# Antibody variants against YcgZ

The target is the probable two-component-system connector protein YcgZ from Escherichia coli: MHQNSVTLDSAGAITRYFAKANLHTQQETLGEIVTEILKDGRNLSRKSLCAKLLCRLEHATGEEEQKHYNALIGLLFE

The starting antibody Fv, numbered sequentially along each chain: VH: QVQLVQSGAEVKKPGASVKVSCKASGYNVDTSLMHWVRQAPGQGLEWMGYIFPSEGIIKYNEKFKGKATMTSDTSASTAYMELSSLRSDDTAVYYCARRYIFSRYIDYWGQGTTVTVSS VL: DIVMTQSPSTLSASVGDRVTITCKASQSINKFLAWYQQKPGKAPKLLISDASSLESGVPSRFSGSGSGTEFTLTISSLQPDDFATYFCQQYNNKPYTFGQGTKLEIK

In silico complex, binder last:
């Protein structure tokens, strides 16, 4: 199986992102977001994930929720 | 030093359009959003929306949908806001303003661009 | 839209005075409120984020408090550089909205 790590194709970028989400709460949130994206008829991508995460951050009501979404957004830039 | 340098003042007639630029420097643009805020004469500040250039994500205040178009050129670290079908009540100072993606607040503002619409 | 109401609209004070400006939200905004200072012909400058967090480089005479619907900005000992207009802004709900401003004038 060949991997194009330098050119950052869409599938490779998503795989690398999900591999970083090691907490059960992170995996649960990402499952919800993926489901929302696909039910909206949209492609799963770095852009669609980031848009959903930004929206959730911007509706967070408390510090714990804000920390949770910031951690998931931060994985995009590791 | 964080800097947001906006294009110069514009005087336009009703029906015209204008494109305001905002050049950013002194921070990592990949992890920052650019907000646009207007301040009409004798009025308060109004949030117009934001763009996240690195991901192409745009959100508008519903009040400005169809009036404002936000774009960016990431290679030039420059955000743009275009106002179409100008009217006299579009006369205002327009600010670009930076937000760090992990915050929810604006921390740095451009100097403002005065747009005057008069017949 | 969340309406942000500041009081007073204008405040006259002398150098050395303690000044308090209030901001009231039409519904709970938790702690998601910032304070900005704006001088004539200049862009706003961030003073306080998340109701009470002092921005780096802002003098310690500035402080913020409050949560929910009522918030205050306090300047403990007014300096000549502090005469300006102050705005609160909520970022709990879109559209983000600003208070109408409080003009702080020299007495």
């Amino acid at each position: 199986m060949h991997q194009n790590s330098v050119t950052l194709d869409s599938a490779g970028a998503i795989t690398r992102y999900f591999a970083k989400a090691n907490l059960h709460t992170q995996q649960e949130t990402l499952g919800e977001i993926v489901t929302e994206i696909l039910k909206d008829g949209r492609n799963l991508s770095r852009k669609s994930l980031c848009a959903k995460l930004l929206c959730r951050l911007e509706h967070a009501t408390g510090e714990e929720e804000q920390k949770h979404y910031n951690a998931l957004i931060g994985l995009l830039f590791e | 030093q964080v800097q947001l340098v906006q294009s110069g003042a514009e005087v336009k007639k009703p029906g015209a359009s204008v494109k305001v630029s905002c050049k950013a420097s002194g921070y990592n643009v990949d992890t920052s959003l650019m907000h646009w805020v207007r301040q009409a004469p004798g009025q308060g500040l109004e949030w117009m929306g934001y763009i996240f250039p690195s991901e192409g994500i745009i959100k508008y205040n519903e009040k400005f949908k169809g009036k404002a178009t936000m774009t960016s050129d990431t290679s030039a670290s420059t955000a743009y806001m275009e106002l179409s079908s100008l009217r006299s009540d579009d006369t205002a100072v327009y600010y670009c303003a930076r937000r760090y993606i992990f915050s929810r607040y604006i921390d740095y503002w451009g100097q403002g661009t005065t747009v005057t619409v008069s017949s | 839209d969340i309406v942000m109401t500041q009081s007073p609209s204008t405040l006259s004070a002398s150098v050395g005075d303690r000044v308090t400006i209030t901001c009231k939200a039409s519904q709970s905004i938790n702690k998601f409120l910032a304070w900005y200072q704006q001088k004539p012909g200049k862009a706003p400058k961030l003073l306080i984020s998340d109701a009470s967090s002092l921005e780096s480089g802002v003098p310690s005479r500035f402080s913020g408090s409050g949560s929910g619907t009522e918030f205050t900005l306090t300047i403990s000992s007014l300096q000549p550089d502090d005469f300006a207009t102050y705005f609160c802004q909520q970022y709990n709900n879109k559209p983000y909205t600003f208070g109408q401003g409080t003009k702080l004038e020299i007495k």

All structures and binding changes here are computational predictions, not experimental observations.

## Variant 1

What does VH Phe52→Leu + VH Gly56→Asp do to binding?

Predicted affinity is about the same, so the starting design stays. VH Phe52 rests against target Cys50, Leu54 and Phe77, which the smaller leucine only grazes. VH Asp56 gains a backbone hydrogen bond to target Lys47, and VH Ile57 settles against that lysine, so gains may offset losses.

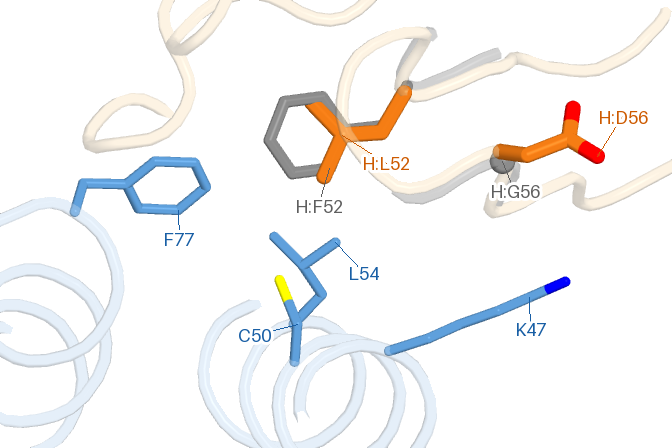
VH Phe52→Leu + VH Gly56→Asp, with old side chains gray, new ones orange, and target Lys47, Cys50, Leu54 and Phe77 blue. Each close-up shows one of several predicted models, with close polar atoms joined by dashes; the text goes by what most predictions agree on, which may be fewer bonds.

## Variant 2

How does VH Phe102→Gln + VH Arg104→Asn fare?

It ranks far lower and is dropped. VH Phe102 covers target Asn70, Ile73 and Gly74, while VH Arg104 hydrogen-bonds to the target backbone at Leu57, Glu58 and Ala60. The variant cannot be placed reliably, so lost hydrophobic cover and shorter reach are only plausible causes.

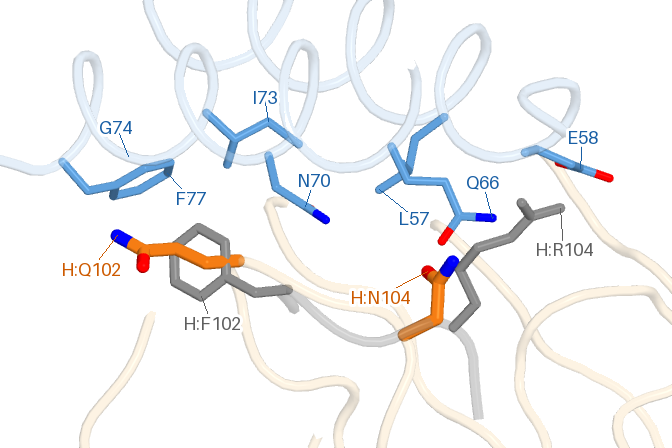
VH Phe102→Gln + VH Arg104→Asn near target Leu57, Glu58, Asn70 and Ile73.

## Variant 3

What follows from VH Ser103→Thr + VL Phe32→Asn?

The pair is predicted to weaken binding and is not kept. VL Asn32 trades the ring's contact with target Thr61 and Gln66 for a hydrogen bond to Gln66, and VH position 103 loses its faint touch on target Leu57. Despite new contacts elsewhere, VH Tyr50 releases target Glu58 and VH Thr31 leaves target Phe77, which may explain the decline.

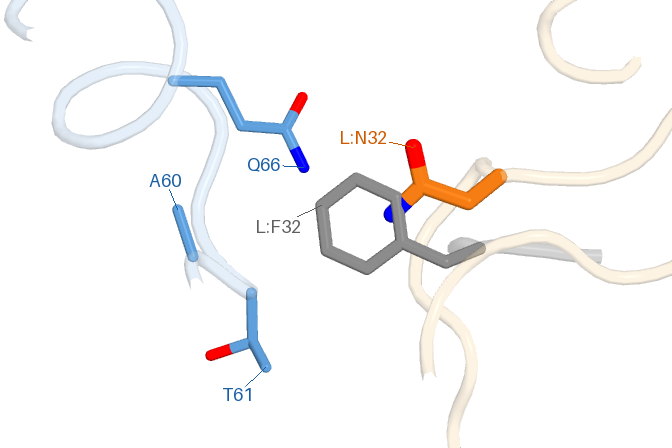
VL Phe32→Asn beside target Ala60, Thr61 and Gln66.

## Variant 4

Where does VH Glu55→Asp + VH Gly56→Asp + VH Phe102→Leu + VL Lys94→His rank?

It ranks lower, leaving the starting design in place. VH Asp55 preserves the salt bridge to target Arg46, VH Asp56 only brushes target Lys47, and VH Leu102 keeps the phenylalanine's contacts. VL His94 touches target Glu58 without lysine's salt bridge, and VH Arg99 and Arg104 also lose some contact there. A looser hold on this acid may be responsible.

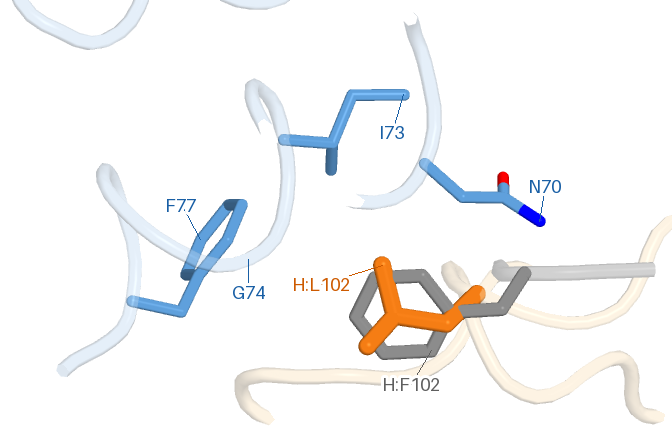
VH Phe102→Leu with target Asn70, Ile73, Gly74 and Phe77.

## Variant 5

What is the effect of VH Glu55→Leu + VH Arg104→Lys + VL Asn30→Tyr + VL Phe32→Asn?

Predicted affinity is higher, making this the best design so far. VH Leu55 gives up a salt bridge but lies along target Arg46, Lys47 and Cys50. Of arginine's hydrogen bonds to the target backbone, VH Lys104 retains that to Ala60.

VL Tyr30 leans on target Thr61, which asparagine hardly reached, and VL Asn32 bonds to the target's Ala60 backbone. Added nonpolar contact may help, but no replacement can be credited alone.

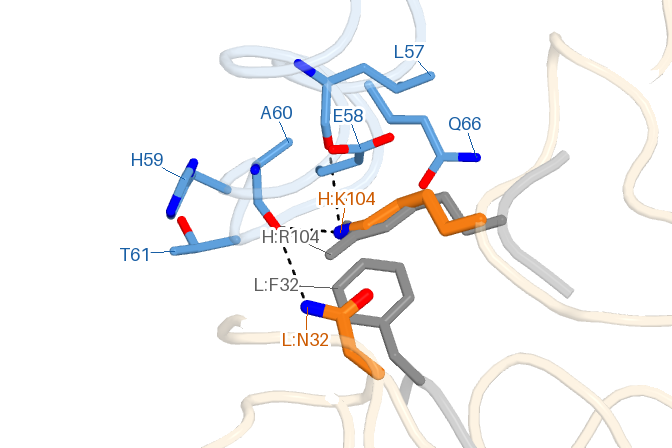
VH Arg104→Lys + VL Phe32→Asn around target Glu58, Ala60, Thr61 and Gln66.

## Variant 6

How does VH Ile57→Tyr + VH Ser103→Met compare with the best design so far?

It ranks far lower and is discarded. VH position 57 shifts from target Cys50 and Ala51 to Ala51 and Leu54, while VH Met103, like serine, only skims target Leu57. VH Phe52, Leu55 and Ile101 lose contact with target Cys50, Arg46 and Leu54, respectively, suggesting that added bulk unsettles the fit.

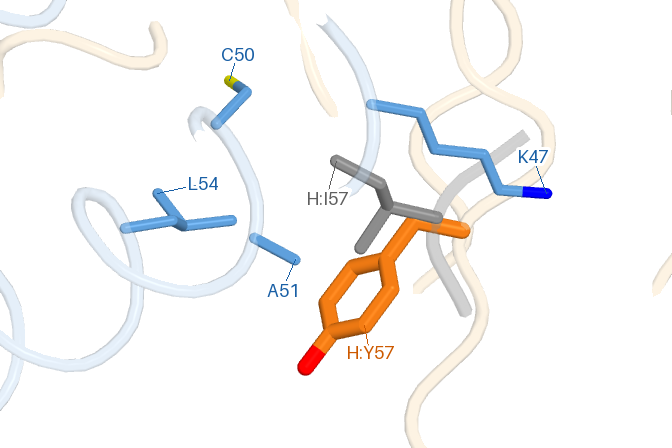
VH Ile57→Tyr among target Lys47, Cys50, Ala51 and Leu54.

## Variant 7

What happens with VH Tyr50→Lys + VH Ile57→Tyr + VH Phe102→Lys + VL Lys94→Tyr?

Predicted affinity is far lower, and none is kept. No dependable structure emerges. The replacements remove the VH Tyr50 hydrogen bond and VL Lys94 salt bridge to target Glu58, and put a charge where VH Phe102 met target Ile73. Any of these, or the bulk of VH Tyr57, could contribute.

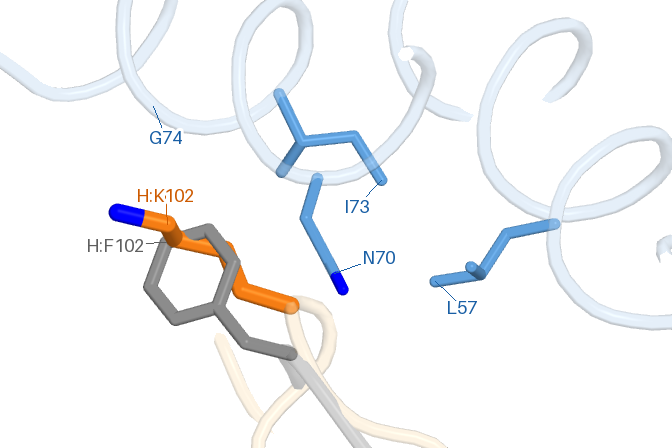
VH Phe102→Lys near target Leu57, Asn70, Ile73 and Gly74.

## Variant 8

Does VH Phe52→Leu + VH Leu55→Glu + VH Gly56→Asp + VH Lys104→Arg change the ranking?

It ranks about level, so variant 5 stands. VH Glu55 restores the salt bridge to target Arg46, and VH Arg104 adds a hydrogen bond to target Gln66. VH Leu52 loses close contact with target Cys50 and Phe77, while VH Asp56 keeps the backbone bond that glycine now makes to target Lys47. These changes may cancel.

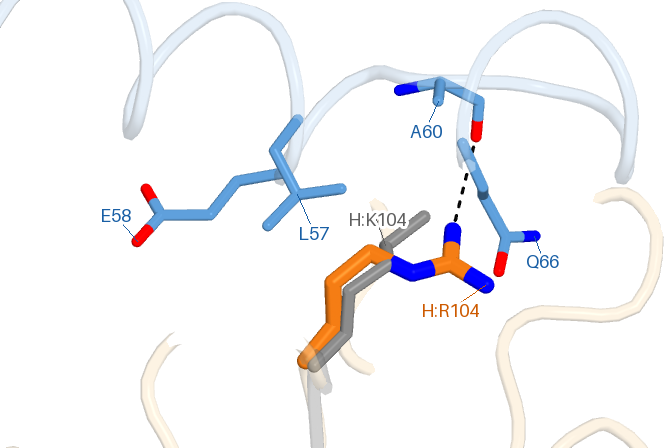
VH Lys104→Arg with target Leu57, Glu58, Ala60 and Gln66.

## Variant 9

What does VL Asn93→Asp do alone?

It is predicted to strengthen binding and is carried forward. The asparagine has no stable target contact, and aspartate only just reaches target His59. Electrostatic attraction is possible, but so faint a contact does not explain the gain.

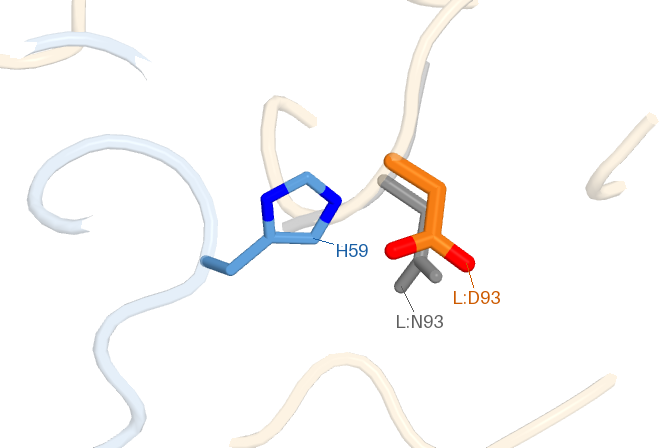
VL Asn93→Asp beside target His59.

## Variant 10

How does VH Phe52→Leu + VH Gly56→Asp fare on this background?

Predicted affinity is slightly higher, and both replacements are kept. VH Leu52 sits more loosely than phenylalanine against target Cys50 and Phe77. VH Asp56 maintains the backbone bond to target Lys47, which VH Ile57 now contacts, while VL Asn32 loses its bond to target Ala60. The same pair is neutral in variant 1, so any benefit appears small and dependent on context.

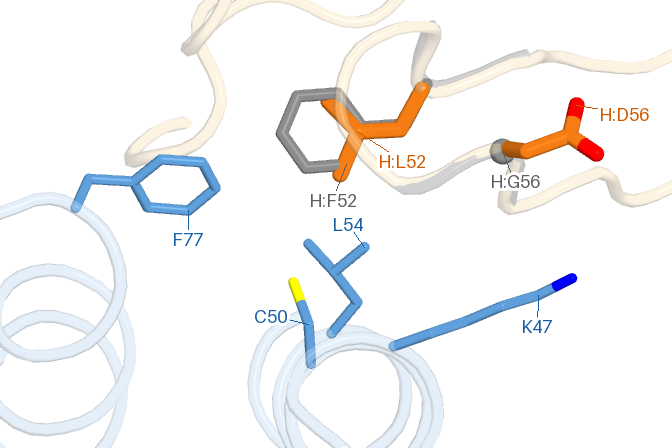
VH Phe52→Leu + VH Gly56→Asp near target Lys47, Cys50, Leu54 and Phe77.

## Variant 11

What comes of VH Leu52→Glu + VH Ser54→Glu + VH Lys104→Arg + VL Lys94→Asn?

The set ranks far lower and is rejected. Its binding geometry is uncertain. The glutamates replace residues bordering hydrophobic target Phe77, where charge may be costly, and VL Asn94 cannot form a salt bridge with target Glu58. VH Arg104, tolerated earlier, is a less likely cause.

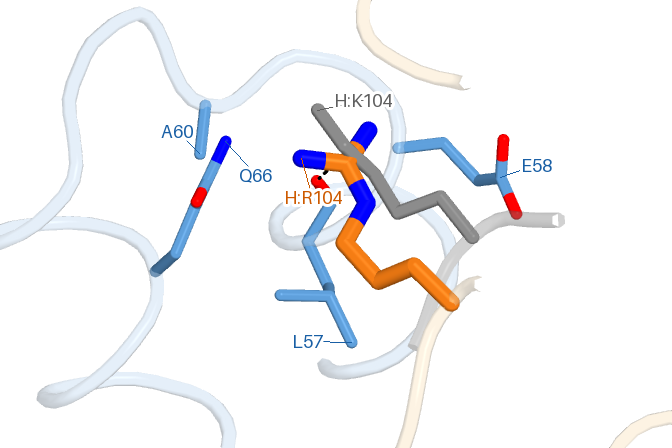
VH Lys104→Arg beside target Leu57, Glu58, Ala60 and Gln66.

## Variant 12

Where does VH Lys104→Ile + VL Asn92→Ser land?

Predicted affinity is essentially unchanged, and variant 10 stays. VH Ile104 still lies against target Leu57 and Glu58 but loses the hydrogen bond to Ala60. VL position 92 remains peripheral. New hydrogen bonds from VL Tyr30 to the target's Glu63 backbone and from VL Asp93 to target His59 may compensate.

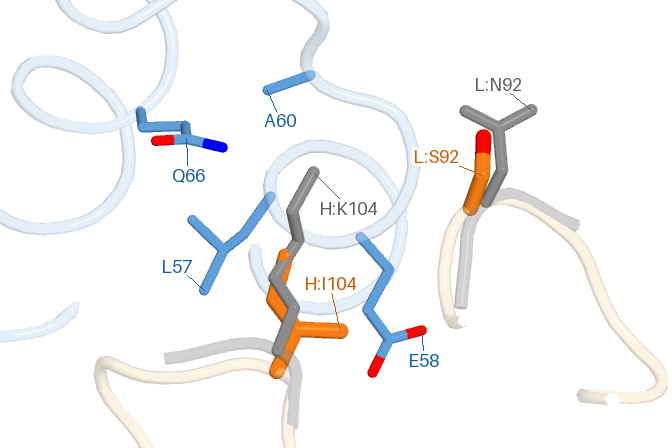
VH Lys104→Ile + VL Asn92→Ser with target Leu57, Glu58, Ala60 and Gln66.

## Variant 13

What about VH Lys104→Arg + VL Tyr96→Leu?

This ranks about the same and is not adopted. VH Arg104 reaches target Gln66, while VL Leu96 loses tyrosine's marginal contact with target Glu58. VL Asn32 and Asp93 gain hydrogen bonds, but VH Leu55 leaves target Lys47, perhaps an even trade.

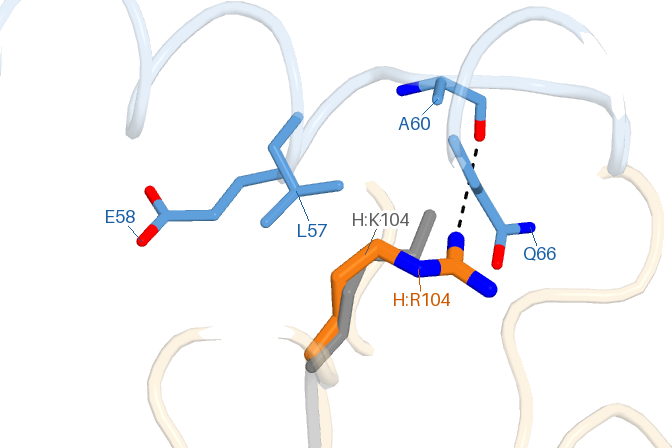
VH Lys104→Arg among target Leu57, Glu58, Ala60 and Gln66.

## Variant 14

What does VH Lys104→Arg do by itself?

Predicted binding holds steady, so lysine remains. Arginine adds hydrogen bonds to target Gln66 and the backbone of target Leu57 and Glu58. Together with variant 12, this suggests that hydrogen bonding here matters less than the close contact shared by lysine, arginine and isoleucine.

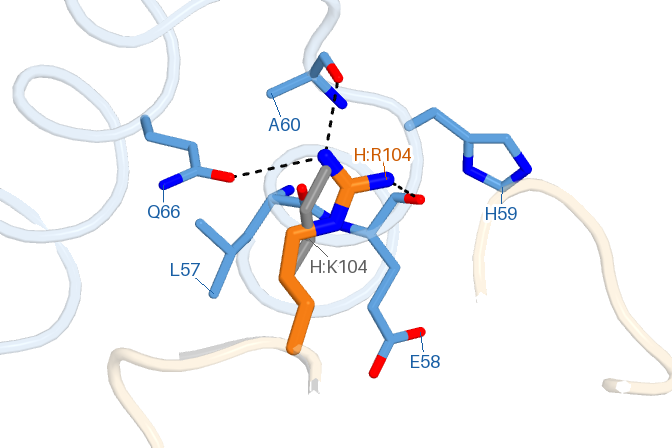
VH Lys104→Arg near target Leu57, Glu58, His59, Ala60 and Gln66.

## Variant 15

How does the design respond to VH Arg99→Tyr?

The replacement is predicted to weaken binding greatly, so arginine stays. VH Arg99 forms a salt bridge with target Glu58, whereas tyrosine finds no lasting contact. VH Tyr50 also loses its hold on that glutamate, and new contacts with target Leu54 and Asn70 do not make up the difference. The charge pair appears to anchor the interface.

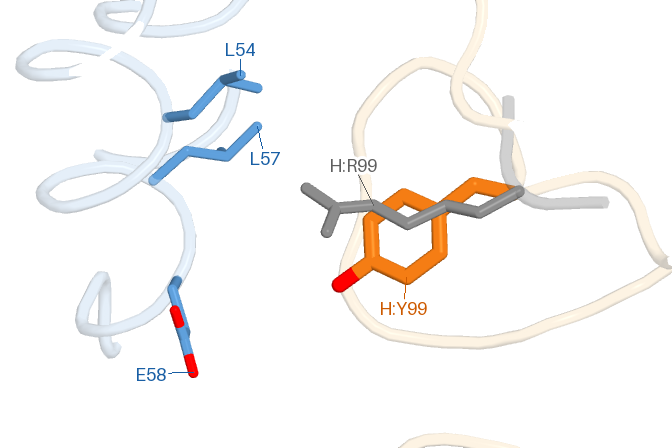
VH Arg99→Tyr with target Leu54, Leu57 and Glu58.

## Variant 16

What is the result of VL Tyr30→Ile?

Predicted affinity is lower, and tyrosine is retained. Both side chains meet target Thr61, but with isoleucine, VH Lys104 loses its contact with target Leu57 and its bond to target Ala60. The broad ring may help seat the antibody against this loop.

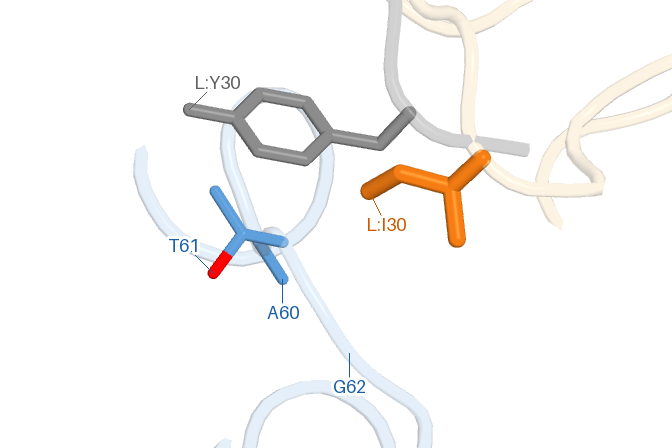
VL Tyr30→Ile beside target Ala60, Thr61 and Gly62.

## What YcgZ wants from a binder

Variant 10 is the best overall, ranking far higher than the start, with a confidently modelled interface. It carries VH Phe52→Leu + VH Glu55→Leu + VH Gly56→Asp + VH Arg104→Lys + VL Asn30→Tyr + VL Phe32→Asn + VL Asn93→Asp.

Its sequence: VH: QVQLVQSGAEVKKPGASVKVSCKASGYNVDTSLMHWVRQAPGQGLEWMGYILPSLDIIKYNEKFKGKATMTSDTSASTAYMELSSLRSDDTAVYYCARRYIFSKYIDYWGQGTTVTVSS VL: DIVMTQSPSTLSASVGDRVTITCKASQSIYKNLAWYQQKPGKAPKLLISDASSLESGVPSRFSGSGSGTEFTLTISSLQPDDFATYFCQQYNDKPYTFGQGTKLEIK

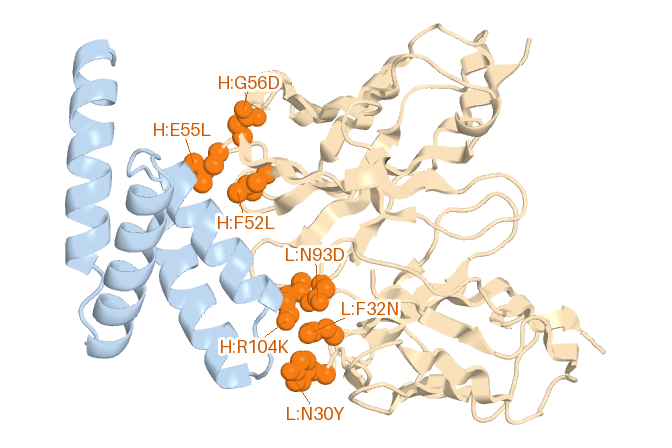
The final complex, with the target pale blue, the binder pale orange and side chains that differ from the start as orange spheres.

The predictions favor surrounding target Glu58 with positive charges at VH 99 and VL 94 and a hydrogen-bonding tyrosine at VH 50. Of these, only VH Arg99 is tested alone. They also favor hydrophobic side chains at VH 101 and 102 against target Leu54, Ile73 and Phe77, and aliphatic ones at VH 55 and 57 near target Cys50, though glutamate seems tolerated at VH 55.

Tyrosine is preferred to isoleucine at VL 30, and aspartate to asparagine at VL 93, while VH 104 accepts lysine, arginine or isoleucine. The clearest thing to avoid is stripping target Glu58 of its partners. Combined replacements also argue, less directly, against polar side chains at VH 102, tyrosine at VH 57 and glutamates at VH 52 and 54.